The target is [ribosomal protein bS18]-alanine N-acetyltransferase from Pseudoalteromonas.

Target sequence: MATDLIVKLDQTYLHNLMAIEQQCHAFPMSEKLMASCLSGRYSAYGCLQSNALQGFYILEQVGPDYTLMDICVSPENQGKGLAKAMLTHLLGVVKAANGENVFLEVRQSNQAAIHLYTTFDFVETGVRKNYYPSESGREDAILMALSF

Starting minibinder sequence: MPLFEDFEDFLRRFARFFRRLARRLGYDPNNPGSPAARELERRMRRIYERERRRDDDDEPPRA

The predicted pose of the binder on its target:
Amino acid sequence: MATDLIVKLDQTYLHNLMAIEQQCHAFPMSEKLMASCLSGRYSAYGCLQSNALQGFYILEQVGPDYTLMDICVSPENQGKGLAKAMLTHLLGVVKAANGENVFLEVRQSNQAAIHLYTTFDFVETGVRKNYYPSESGREDAILMALSF
Amino acid sequence: MPLFEDFEDFLRRFARFFRRLARRLGYDPNNPGSPAARELERRMRRIYERERRRDDDDEPPRA
């Protein structure tokens, strides 16, 4: 059985990241913002198969607190457990660094993601009303957190 | 508009989160001076300060 490879990404993946970002989000981050997520307090990790990027996540660190800033699986690679694999990997990264908390924010309408996060023991900690832009106006964000 | 008005409101909103943390730390409510109790308080106060100072001008997470 081939082992999926999740690796830290650098600037050479910027265009691959943008391609997936634009496929996954109606309101994607800009290329400039994506480039800023590859260094400093941000880290990007990606699932590779035969050097093809299938999905990625972006993690912010501020002291012992981490935030899952973004997570995407390209449409052609969805339904293969890659989001679960990436969440498992990111919790391993945080634990290895002696992190204390992982925070995330997710659209209220994204019930599949909320369910997945709940299976990883994230719990809801709040709601930000009308936080995200949407085609019909604005949409609530569900705030969730996990503590080690 | 703030997510919570004060520390008590914050604890109510984070109740499930802190109950899980307390279990992992081995917190015993009958021993409020224990190392686990002090660690739980440290974490609660630090998260409270983080949530109180959160800047809404930053790019929102999109997990």

Every structure and binding outcome described here comes from computation, not from experiment.

The first step swaps binder Glu59 to Phe, and the predicted effect is positive. In the binder's C-terminal tail, the glutamate rests only against target Leu33, whereas the ring also reaches Met29, Cys37, Tyr42 and Met69. Covering this largely nonpolar patch probably outweighs a lost hydrogen bond from binder Arg62 to the backbone of target Phe27. The Phe59 design becomes the baseline.

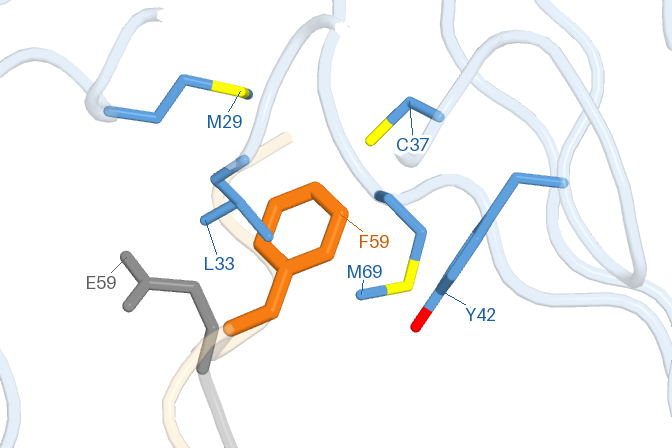
Binder Glu59 to Phe, with the old side chain gray, the new one orange, and target Met29, Leu33, Cys37, Tyr42 and Met69 blue. These views use one predicted model apiece and draw its polar contacts as dashes; the discussion ignores those that don't recur across predictions.

Swapping Arg50 to Tyr in the binder's second helix gives a predicted loss. Arginine lies against target Phe103, forms a salt bridge with Asp65 and hydrogen-bonds to Thr67. Tyrosine keeps Phe103 but trades the other two for Glu105 and Leu143, and binder Phe17 loses part of its packing. The new contacts apparently do not compensate.

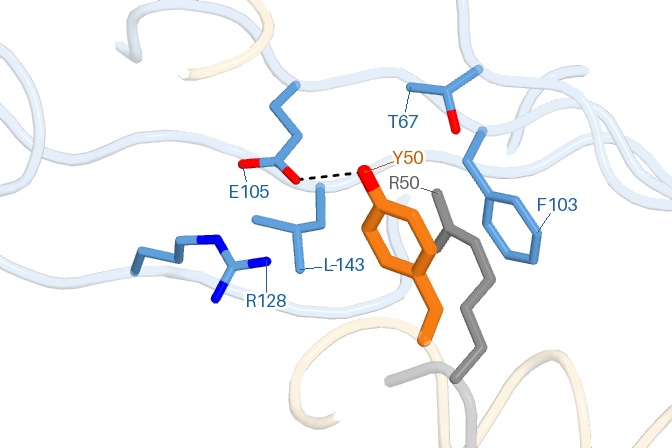
Binder Arg50 to Tyr near target Thr67, Phe103, Glu105 and Leu143, with the old binder laid onto the new pose.

With binder Ala63 to Met, the modelled interaction gets weaker. The terminal alanine nestles among target Leu68, Leu104 and Tyr117, its backbone hydrogen-bonded to Glu105 and Tyr117. Methionine instead contacts target Ile71, Asn110 and Ala113, suggesting that it is too long for the original niche.

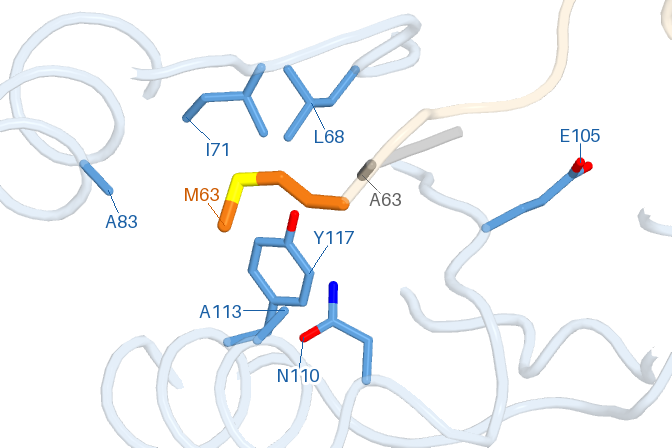
Binder Ala63 to Met among target Leu68, Ile71, Glu105, Asn110, Ala113 and Tyr117.

The binder pair Arg62 to Val and Ala63 to Leu is computed to be unfavorable. Valine gives up the salt bridge to target Glu21 and the backbone hydrogen bond with Met69. Leucine still touches target Leu104 but lacks alanine's backbone hydrogen bonds. Lost charge, added bulk or both could be responsible.

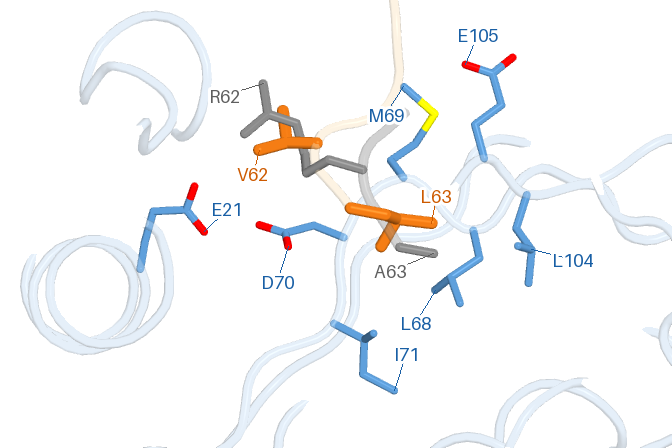
Binder Arg62 to Val and Ala63 to Leu beside target Glu21, Met69, Asp70, Leu104 and Glu105.

Binder Phe59 to Glu with Arg62 to Ala makes predicted binding weaker. Residue 59 leaves the nonpolar patch for target Tyr131, while alanine cannot reach arginine's target partners Glu21, His25 and Asp70. Two likely anchors of the tail go at once, so their shares cannot be separated.

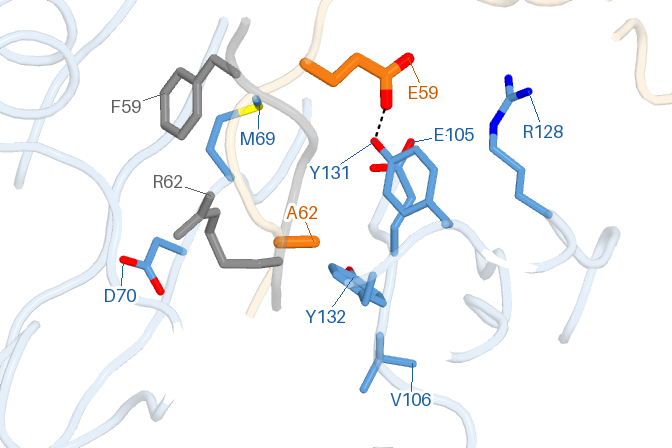
Binder Phe59 to Glu and Arg62 to Ala near target Met69, Asp70, Tyr131 and Tyr132.

For binder Arg46 to Lys together with Arg50 to His, the predicted effect is negative. Arg46 forms salt bridges with target Asp65 and Glu100, but lysine keeps only the first. Histidine retains target Phe103 and loses Asp65 and Thr67. Arginine's broad charged tip seems better suited to spanning these polar groups.

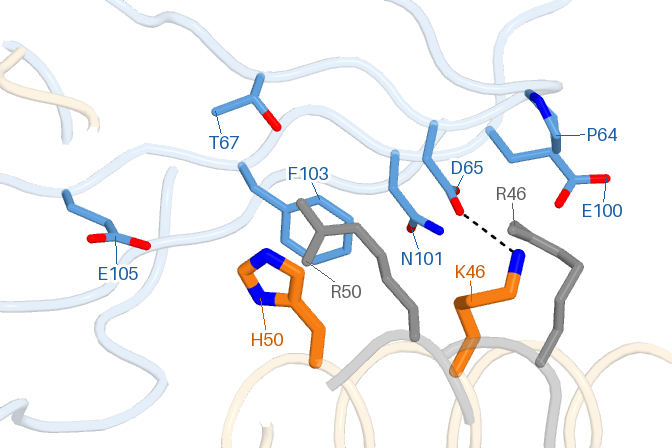
Binder Arg46 to Lys and Arg50 to His facing target Pro64, Asp65, Thr67, Glu100 and Phe103.

Binder Arg50 to His alone brings a large predicted loss. The ring still lies against target Asp65 and Phe103, but the salt bridge to Asp65 and the hydrogen bond to Thr67 disappear. Histidine is shorter and mostly neutral, so packing alone appears insufficient here. The contacts do not clearly explain why the preceding pair costs less.

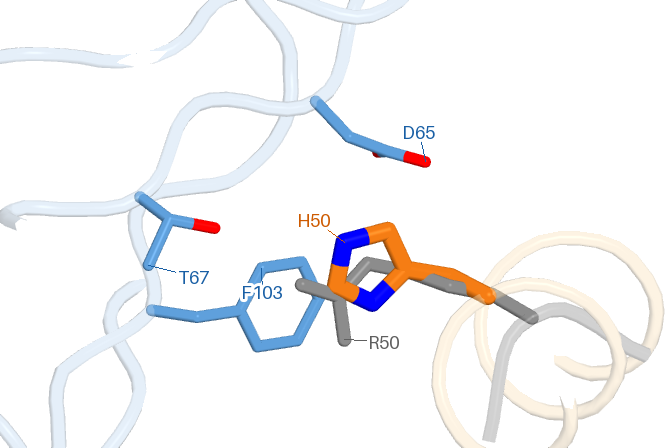
Binder Arg50 to His with target Asp65, Thr67 and Phe103.

Leu21 to Phe, in the binder's first helix, is computed to be unfavorable. Leucine only grazes target Ser147 and Phe148, and the ring makes fuller contact with both. However, binder Phe17 loses touch with target Val123, so the extra bulk may disturb a useful neighbor.

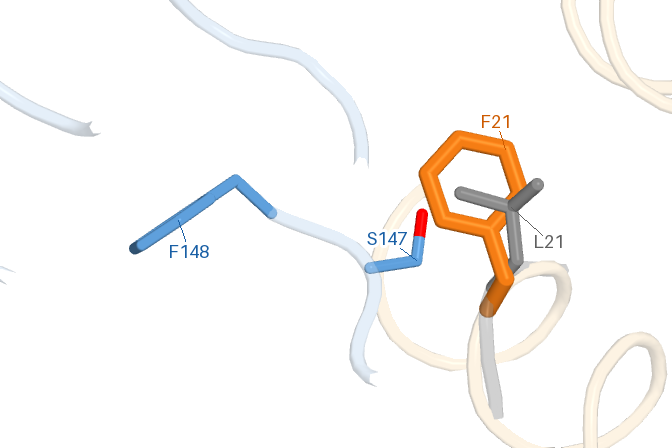
Binder Leu21 to Phe beside target Ser147 and Phe148.

The next step combines binder Leu3 to Ile with Arg20 to Lys, and the modelled interaction gets stronger. Where leucine merely brushes the target, isoleucine settles against its Gly126, Arg128 and Leu143, and the backbone of binder Met1 gains a hydrogen bond to that arginine. Lysine preserves the contact with target Val123 and the salt bridge to Asp121, adding a hydrogen bond to the Asp121 backbone. Either swap could account for the gain, and both join Phe59 in the baseline.

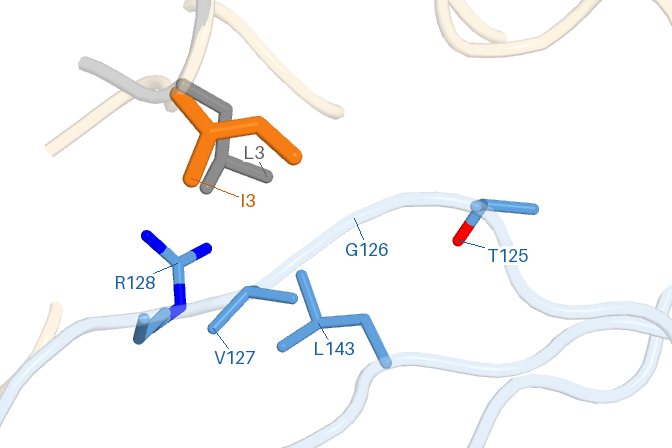
Binder Leu3 to Ile near target Gly126, Val127, Arg128 and Leu143.

Predicted binding is much weaker with binder Phe17 to Leu and Arg50 to His. Phenylalanine covers target Val123, Thr125, Ala145, Leu146 and Ser147, a strand surface that leucine hardly reaches. Histidine keeps only target Phe103, losing Asp65 and Thr67, so both helices probably hold less well.

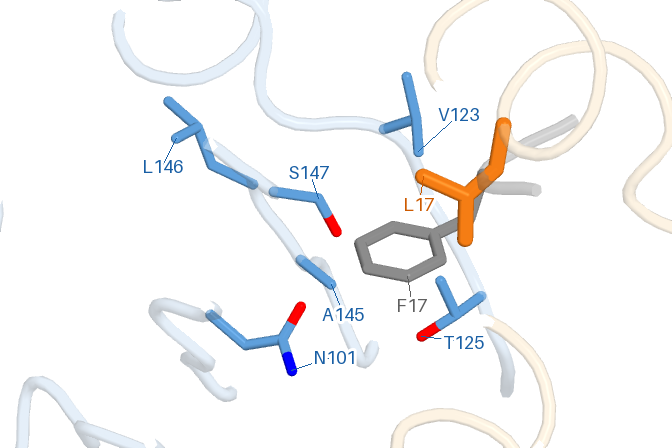
Binder Phe17 to Leu over target Val123, Thr125, Ala145, Leu146 and Ser147.

Made alone on the updated baseline, binder Arg50 to His is computed to be strongly unfavorable. Packing with target Asp65 and Phe103 survives, but the hydrogen bond to Thr67 does not. Arg50 shows no salt bridge in this baseline, which suggests that its reach and hydrogen bonding matter in their own right.

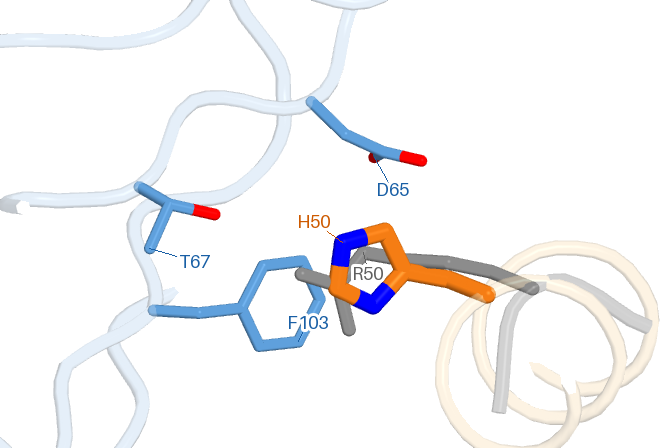
Binder Arg50 to His beside target Asp65, Thr67 and Phe103.

Reverting binder Ile3 to Leu and Phe59 to Glu yields a predicted loss. Leucine lets go of target Gly126, and glutamate touches only Leu33 of the nonpolar patch. Binder Arg62 regains its hydrogen bond to target Phe27, apparently too little to offset the lost packing.

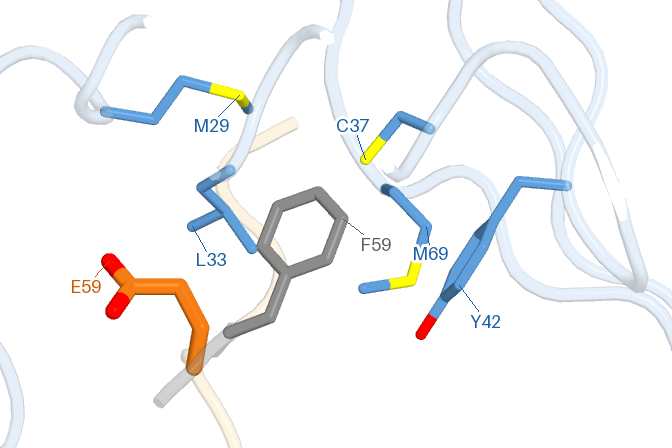
Binder Phe59 to Glu among target Met29, Leu33, Cys37, Tyr42 and Met69.

Binder Met1 to Glu with Arg50 to His has a strongly negative predicted effect. Residue 1 keeps its backbone hydrogen bond to target Arg128, while histidine again misses target Thr67. Given its behavior alone, histidine is the likelier cause.

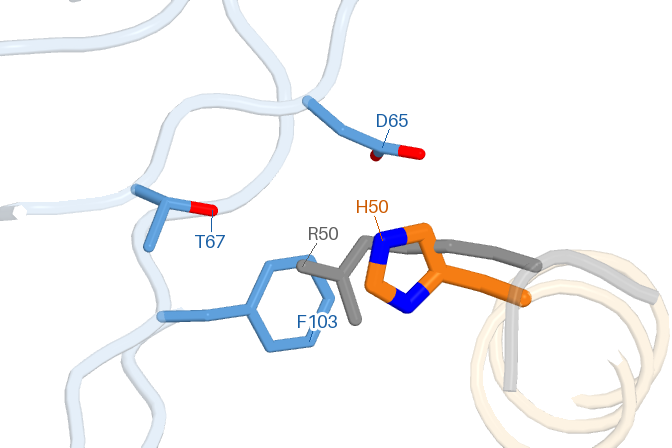
Binder Arg50 to His facing target Asp65, Thr67 and Phe103.

Swapping binder Asp6 to Asn and Asp57 to Glu leaves predicted binding about the same. Neither loop position has a lasting contact with the target before or after, which probably explains the tolerance. Neither swap is kept.

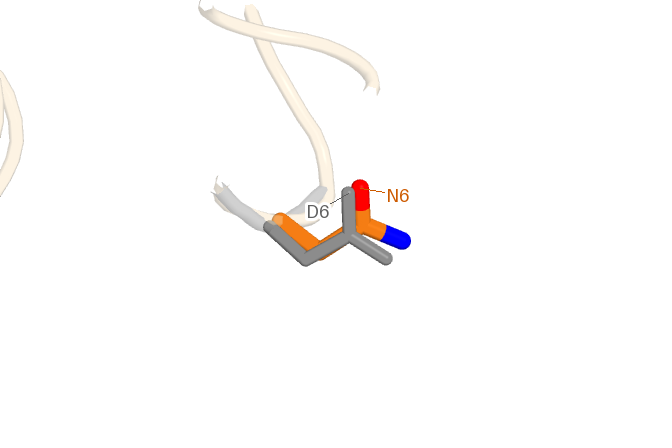
Binder Asp6 to Asn, with no target residue close enough to be drawn.

Binder Arg24 to Lys is computed to be roughly neutral. Both side chains hydrogen-bond to the backbone of target Ser147, so arginine's extra contact with target Phe148 seems dispensable. The baseline retains arginine.

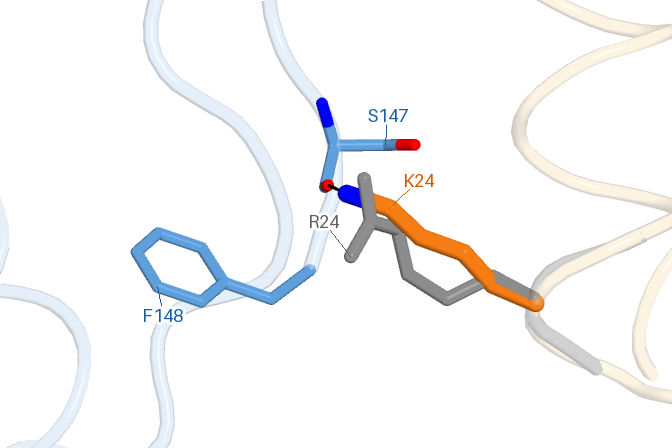
Binder Arg24 to Lys near target Ser147 and Phe148.

With binder Arg43 to His and Pro61 to Glu, the modelled interaction gets much weaker. Histidine stays against target Glu100 but drops the hydrogen bond to the Phe148 backbone. Proline sits on target Thr67, Met69 and Glu105, whereas glutamate moves to target His25 and a salt bridge with Arg107. Binder Arg62 also loses its salt bridge to target Glu21. The rigid proline may help seat the tail, though neither swap is tested alone.

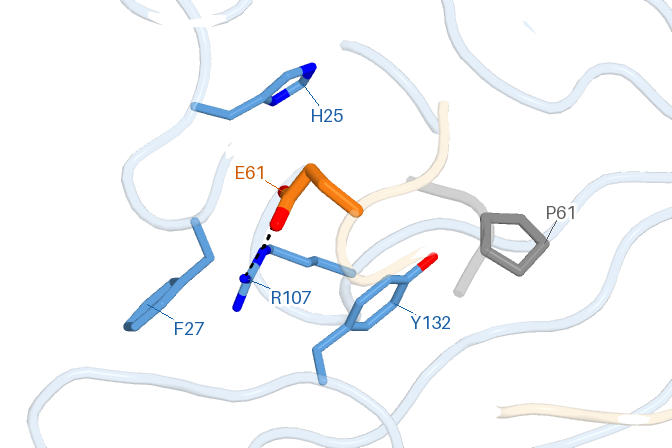
Binder Pro61 to Glu near target His25, Phe27, Arg107 and Tyr132, with the old binder laid onto the new pose.

Binder Phe17 to Leu by itself produces a large predicted loss. Leucine retains target Val123 but gives up Thr125, Ala145, Leu146 and Ser147, and binder Lys20 loses its hydrogen bond to the backbone of target Asp121. Since both side chains are nonpolar, the ring's breadth is probably what counts.

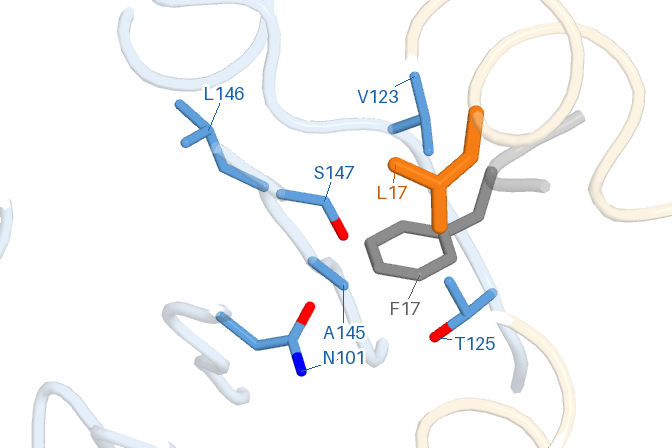
Binder Phe17 to Leu against target Val123, Thr125, Ala145, Leu146 and Ser147.

The best design overall carries Leu3 to Ile, Arg20 to Lys and Glu59 to Phe. Its predicted binding is much stronger than that of the starting design, and its interface is modelled with confidence.

Final sequence: MPIFEDFEDFLRRFARFFRKLARRLGYDPNNPGSPAARELERRMRRIYERERRRDDDDFPPRA

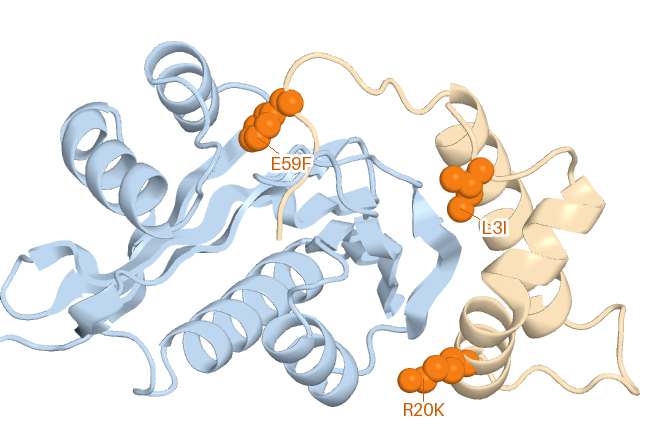
The whole final complex, with the target pale blue, the binder pale orange and the side chains that differ from the start as orange spheres.

Against this target, the predictions favor aromatic rings at two binder positions: Phe17 across the target strands around Val123 and Ala145, and Phe59 on the nonpolar patch around target Leu33 and Met69. They also favor a long, positive hydrogen-bond donor, arginine, at position 50, facing target Asp65, Thr67 and Phe103, and a small residue at position 63. Paired swaps give more tentative support to binder Ile3, Lys20 and Pro61, and to arginines at 43, 46 and 62 beside the target's acidic groups. Binder positions 6, 24 and 57 tolerate the conservative swaps tried. The models disfavor leucine at 17, histidine or tyrosine at 50, glutamate at 59, and extra bulk at 21 or 63.